The target is a T9SS type A sorting domain-containing protein from bacteria.

Target sequence: MPGTDLDQIRIVPNPYHIRAQDLQYGRDAASANRITFFNLPPKCTIKIFTERGDLVKTIEHTDNSGDESWNSLTDARQTIVSGLYIAYFETPEGESVYKKFIVIR

Starting nanobody, numbered sequentially along the chain: QVQLQESGGGLVQAGGSLRLSCKASGIVSSINMYTWYRQAPGKERELVALITSTGYTSTVDSVKGRFTISRDNVQNTVYLEMNNLKPEDTAVYYCNAADFSRSRQYWGQGTQVTVSS

This is the structural model for those sequences.
Amino acid sequence: MPGTDLDQIRIVPNPYHIRAQDLQYGRDAASANRITFFNLPPKCTIKIFTERGDLVKTIEHTDNSGDESWNSLTDARQTIVSGLYIAYFETPEGESVYKKFIVIR
Amino acid sequence: QVQLQESGGGLVQAGGSLRLSCKASGIVSSINMYTWYRQAPGKERELVALITSTGYTSTVDSVKGRFTISRDNVQNTVYLEMNNLKPEDTAVYYCNAADFSRSRQYWGQGTQVTVSS
């Protein structure tokens, strides 16, 4: 079910754990070990920033569902590192919210 | 801990230009992102443009090519350069600053932009 209140968006798991095996081999774990965004509006843009403000990923959520997932690879297809990250959610109507999440290697 | 002061609004004819300023004071080194929003009478507040402390910028499609966001790190001032203004750009424009690590946002008082035909 798509959400209607941006404050209800959740990021799961938080913290997100990158296991050493996943980093070394990068196969089934990348498929199965995902960050999931819940209670999304039907359409939104998700921008992932480092704590400093560098954009690492843009996800266009357009399938009218309330859920979206991400395999923790940047737009340059590199694995993210440990740290605090910001997910910034924008709707076509101009609403926005951001949520923090933590990545642990 | 952060105060924002917008300026540069006013009355302008369609096709004209304005530059809005958002001067930040206080503990500004912790701010990771500045955002301009606008709110027209009877409408919800909407995103216009954002700039991060690392220099990433974004503008919404309705103003792309007409509005440019920029920042002066020495003056701690964020600008919104607005060109080819249209009556539908009439709104109160608000500056927002976000401190990601402390989960804090700061808002300015707003500056009125009125575009006459």

Every structure and outcome we will discuss is a computed prediction, and none has been measured at the bench.

## Trial 1: S103D/R104L

We begin in the binder's CDR3 with S103D/R104L, which ranks better than the start and becomes the best design so far. Serine 103 hydrogen-bonds to the target's K100, whereas aspartate rests against that lysine and hydrogen-bonds to the target's Y98. Position 104 only grazes Y98, before and after. A negative charge beside lysine is a plausible benefit, but we cannot separate the two swaps.

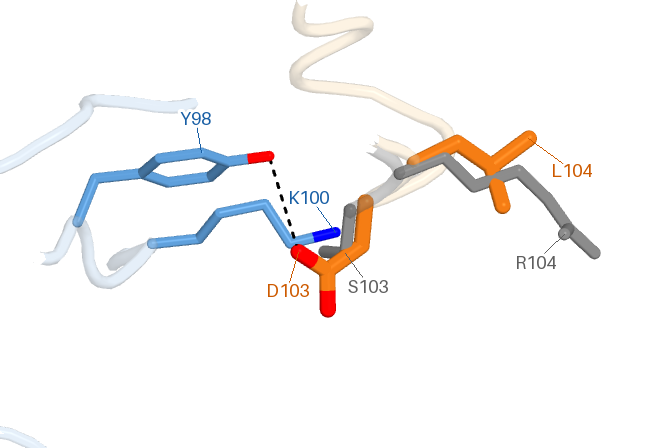
S103D/R104L beside target Y98 and K100, with old side chains in gray, new ones in orange and target residues in blue. Dashes in these pictures mark polar contacts in a single prediction; the text goes by what most predictions agree on, which may be fewer bonds.

## Trial 2: L50F

Next comes L50F in CDR2, and it ranks far worse. The leucine lies against the target's Y88. Phenylalanine is also hydrophobic, though larger and flatter, and this variant cannot be placed reliably on the target. We have no new contacts to explain the drop, and the leucine stays.

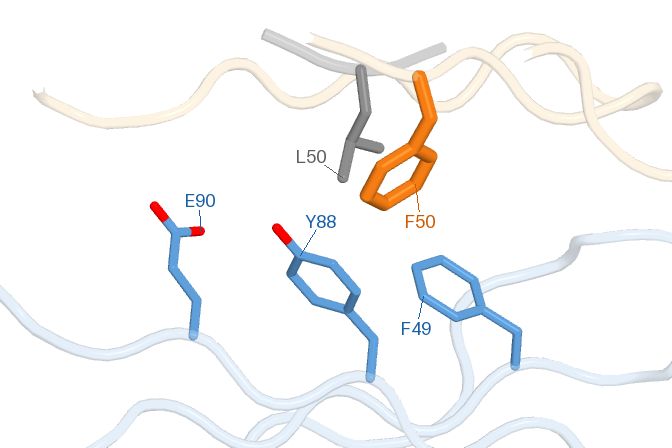
L50F with target F49, Y88 and E90.

## Trial 3: S53R/Y56F

S53R/Y56F, both in CDR2, is inferior by the score and is dropped. Serine 53 hydrogen-bonds to the backbone of target R52, which arginine merely brushes. Phenylalanine 56 keeps the tyrosine's packing against target F49 and L55 and adds K47, but the binder's S58 loses its hydrogen bond to that lysine. The lost hydrogen bonds may outweigh the extra packing.

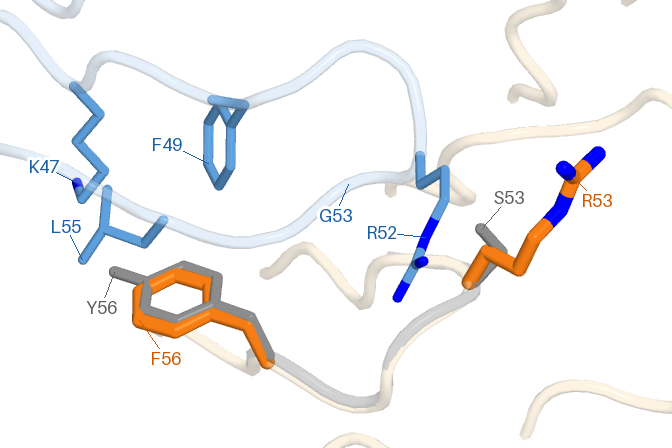
S53R/Y56F among target K47, F49, R52, G53 and L55.

## Trial 4: S53D/S58D

Two aspartates in CDR2, S53D/S58D, are predicted to diminish binding sharply, so neither is kept. Serine 53 hydrogen-bonds to the target's R52 backbone and serine 58 to its K47. You might expect acids to suit those basic neighbours, yet no dependable pose emerges. Aspartate normally cannot donate a hydrogen bond as serine does, which may matter here.

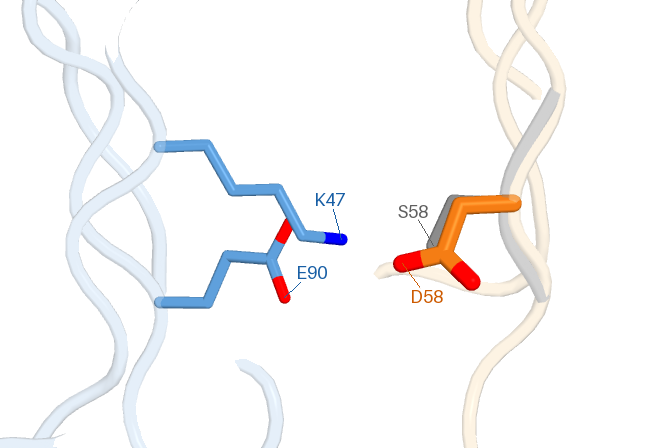
S58D near target K47 and E90, with the variant overlaid on the earlier design's pose.

## Trial 5: N32K/T54K

With N32K/T54K, the design ranks far worse and is set aside. In CDR1, N32 hydrogen-bonds to the backbone of target E51. In CDR2, T54 nestles against the same target loop, bonding to the backbone of G53 and D54 and to the D54 side chain. The variant's placement is uncertain, but long lysines may be unable to reproduce such close polar contacts, even beside acidic residues.

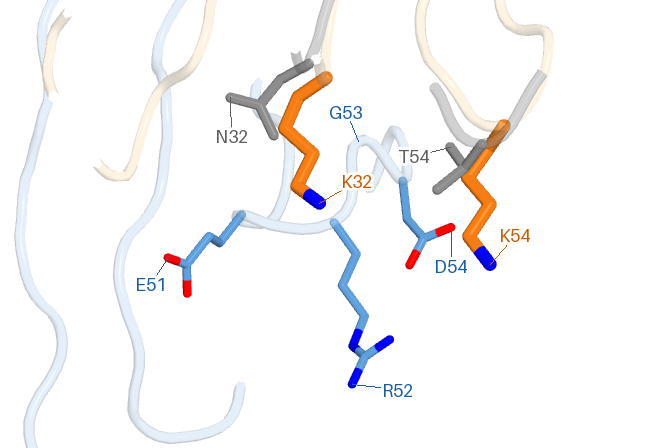
N32K/T54K along the target loop of E51, R52, G53 and D54.

## Trial 6: S53D/F100L

S53D/F100L is far inferior by the score and is not retained. It replaces the serine that bonds to the target's R52 backbone, along with the CDR3 ring that lies against target I86 and Y98. Leucine offers less flat surface for that patch, but without a trustworthy pose we cannot assign the loss to either swap.

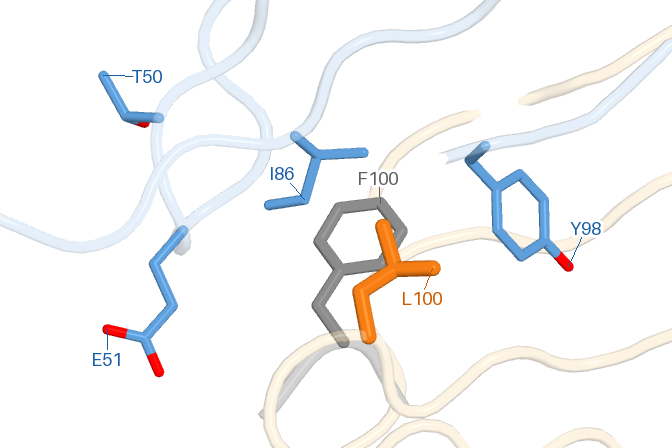
F100L with target T50, E51, I86 and Y98.

## Trial 7: T35N

A single swap in CDR1, T35N, is predicted to boost binding, and we carry it forward. Threonine hardly reaches target Y88, while asparagine both contacts and hydrogen-bonds to target Y98.

The neighbours adjust too. Binder N32 gains contact with target I86, and binder M33 shifts from target Y88 to I86 and Y98. In the framework, Y37 loses its hydrogen bond to target S96, and E46 its contact with target G94. A closer CDR1 fit apparently more than repays those losses.

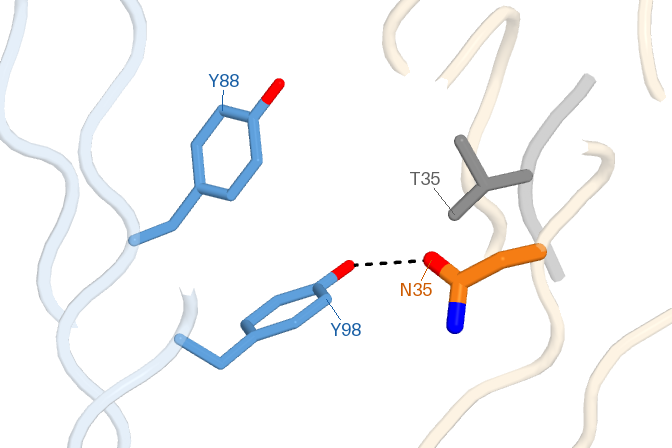
T35N with target Y88 and Y98.

## Trial 8: T54S/F100N

T54S/F100N ranks far worse than the best design so far and is discarded. Threonine 54 fits against target R52 and D54 and hydrogen-bonds to that loop. Binder F100 covers target I86 and Y98 and makes a backbone hydrogen bond with target K100. Both swaps remove nonpolar surface, a methyl group and a whole ring. That is a possible cause, though there is no reliable pose to check it against.

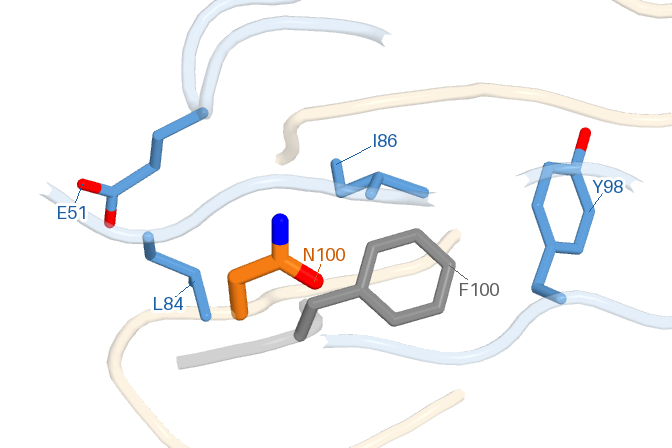
F100N superimposed on the earlier design's pose, near target E51, L84, I86 and Y98.

## Trial 9: S53L/S58P

Back in CDR2, S53L/S58P is predicted to diminish binding greatly, and both serines stay. At this point S53 still bonds to the target's R52 backbone, while S58 only skims target K47. Leucine lacks the hydroxyl, and proline could distort the binder's backbone. These remain guesses, since the variant settles into no convincing position.

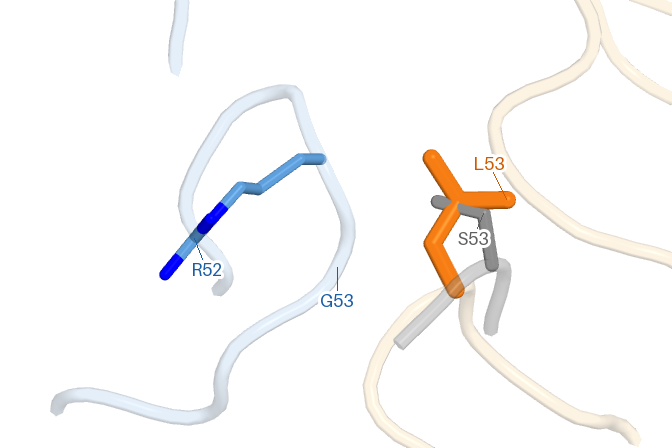
S53L beside target R52 and G53, laid over the earlier design's pose.

## Trial 10: M33Y/D103E

By the score, M33Y/D103E is far inferior, so we leave it behind. The flexible M33 of CDR1 sits against target I86 and Y98, and D103 in CDR3 now forms a salt bridge with target K100. A rigid tyrosine might crowd the first site, and glutamate's extra length might misplace the charge at the second. The modelled complex is too uncertain to tell us.

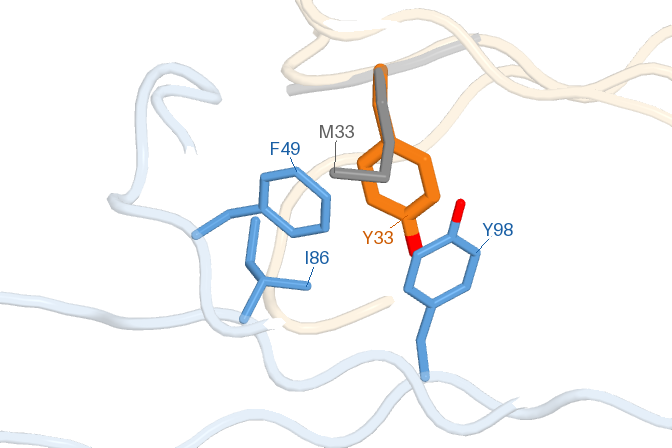
M33Y placed on the earlier design's pose, with target F49, I86 and Y98.

## Trial 11: F100Y

F100Y adds just one hydroxyl to CDR3, and it ranks far worse. The ring still meets target I86 and Y98, but the backbone hydrogen bond with target K100 disappears. Other changes look helpful: binder M33 reaches target F49, binder S101 bonds to target E51, and binder D61 no longer sits near the like charge of target E90. The contacts therefore hardly explain so large a drop. Perhaps this site accommodates a polar ring tip poorly. We keep phenylalanine.

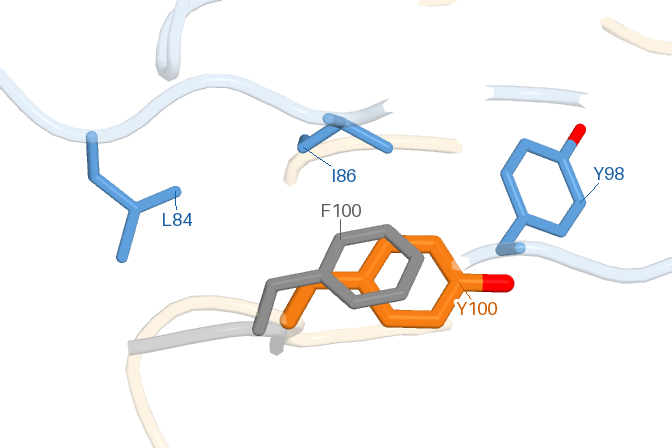
F100Y against target L84, I86 and Y98.

## Trial 12: L50F/S58Y

Now take L50F/S58Y in CDR2, which is superior by the score and becomes the best design so far. Phenylalanine 50 keeps leucine's contact with target Y88 and adds target F49. Where serine 58 scarcely met target K47, tyrosine lies against the target's K47, Y88 and E90 and hydrogen-bonds to that glutamate. Binder Y56 loses a hydrogen bond to K47, while the close approach of binder D61 to E90 is relieved.

Recall that L50F alone ranks far worse in trial 2. The two new rings may support each other around Y88, but T35N has also arrived since then, and S58Y is not tested alone. The same swap can fare very differently in different company.

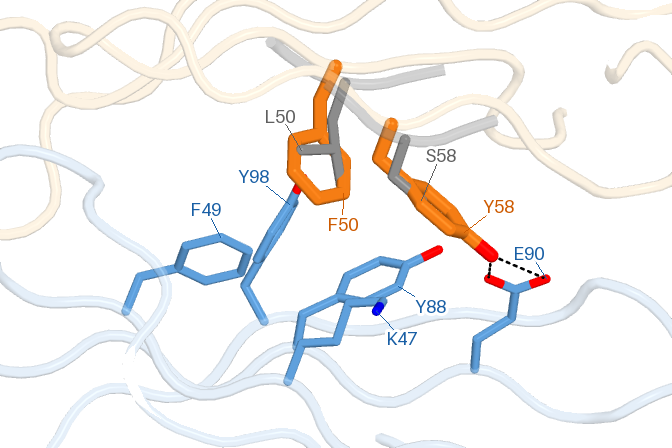
L50F/S58Y with target K47, F49, Y88, E90 and Y98.

## Trial 13: N35I

N35I in CDR1 is predicted to diminish binding, so asparagine remains. Isoleucine still touches target Y98 but cannot hydrogen-bond to it, and binder M33 loses contact with target I86. Asparagine has now outranked both threonine and isoleucine here, suggesting that this position needs a polar group with enough reach to bond to Y98.

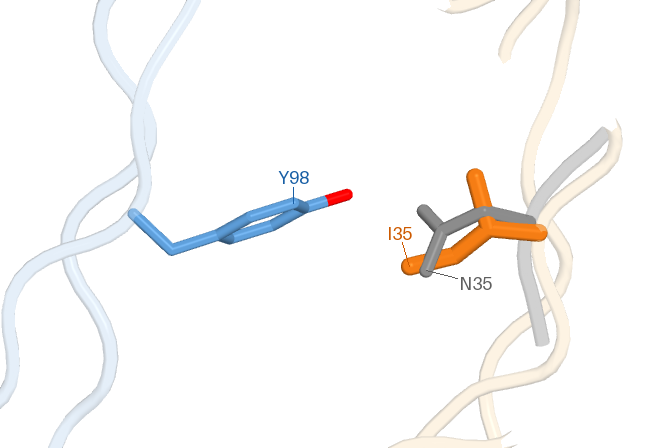
N35I next to target Y98.

## Trial 14: A98K/Q105E

The CDR3 pair A98K/Q105E ranks about the same and is not adopted. In the best design so far, neither position has a lasting contact with the target. Lysine reaches target Y98, while glutamate finds no steady partner. The added contact brings no evident gain.

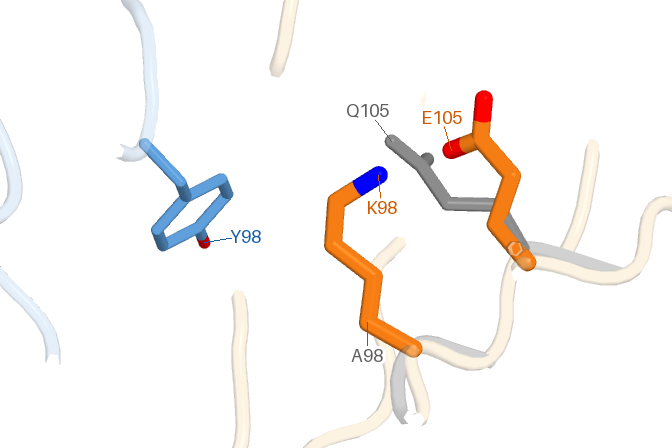
A98K/Q105E with target Y98.

## Trial 15: S53Y/Q105E

S53Y/Q105E leaves predicted binding essentially unchanged, and we move on without it. Tyrosine trades serine's hydrogen bond to the target's R52 backbone for packing against that residue, and binder T54 picks up a bond to the same backbone. Binder M33 loses touch with target I86, and position 105 stays unengaged. The exchanges seem to balance, so serine 53 is not indispensable.

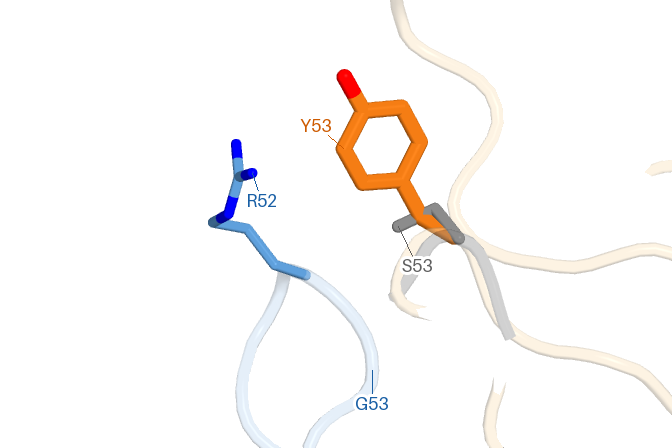
S53Y beside target R52 and G53.

## Trial 16: A98K

On its own, A98K is about level by the score, and alanine stays. The longer CDR3 side chain again leans on target Y98, where alanine makes no steady contact. This suggests that Q105E is not masking a benefit in trial 14.

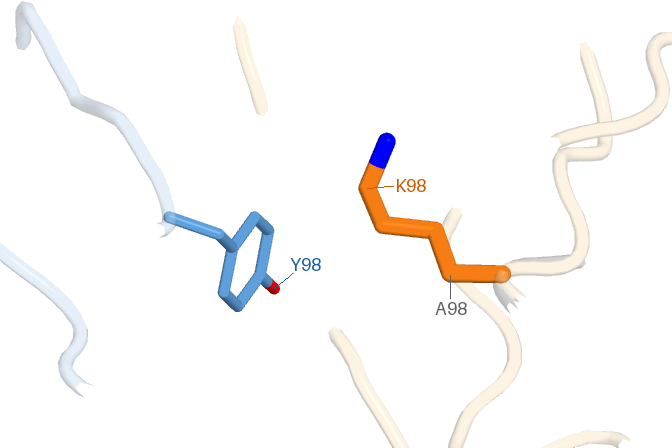
A98K next to target Y98.

## Trial 17: V28T/A98K

V28T/A98K ranks neither clearly better nor worse, and is not carried forward. Position 28 in CDR1 has no stable contact with the target as valine or threonine, and lysine 98 once more adds contact with target Y98. Neither change appears to matter much.

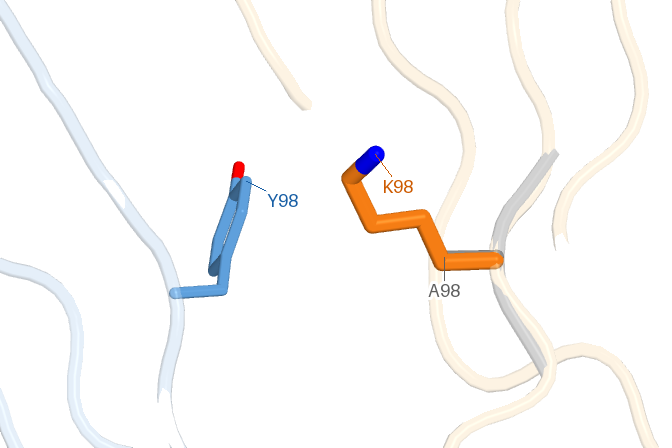
The A98K swap with target Y98.

## The resulting design and what the target favors

The overall best is the design from trial 12, carrying T35N/L50F/S58Y/S103D/R104L. It ranks far better than the start, and its interface is predicted with confidence.

Final sequence: QVQLQESGGGLVQAGGSLRLSCKASGIVSSINMYNWYRQAPGKERELVAFITSTGYTYTVDSVKGRFTISRDNVQNTVYLEMNNLKPEDTAVYYCNAADFSRDLQYWGQGTQVTVSS

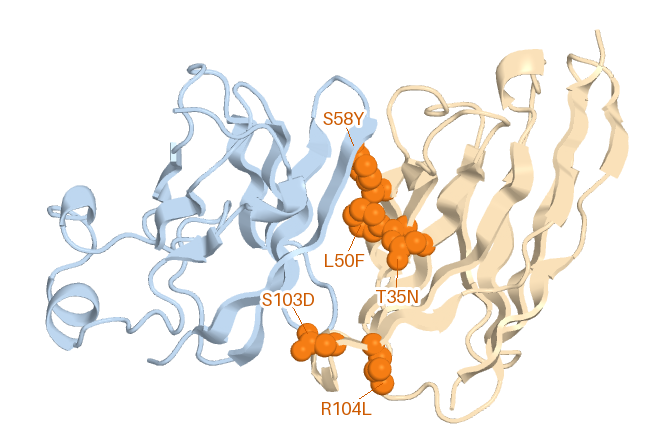
The whole final complex, with the target in pale blue, the binder in pale orange and side chains that differ from the start as orange spheres.

So what does this target want? Over its strands, the predictions favor aromatic and hydrophobic side chains. Binder F50, Y56 and Y58, with framework L47, cover the area around target F49 and Y88, while binder M33 and F100 cover target I86 and Y98. Polar partners complete that fit: binder N35 bonds to target Y98, binder Y58 bonds to target E90, and binder D103 pairs with target K100. Along the target's loop from E51 to D54, the favored design uses small hydrogen-bonding residues, N32, T52, S53 and T54, which mostly engage the backbone.

The predictions argue against tyrosine at binder position 100, isoleucine at 35, and phenylalanine at 50 without its later companions. They also disfavor charged residues at 32, 53 and 54, aspartate or proline at 58, tyrosine at 33 and smaller residues at 100, although that evidence comes only from paired swaps. The swaps at 28, 98 and 105 make little difference. What the predictions favor most is close packing on the strands and compact polar contacts at the loop.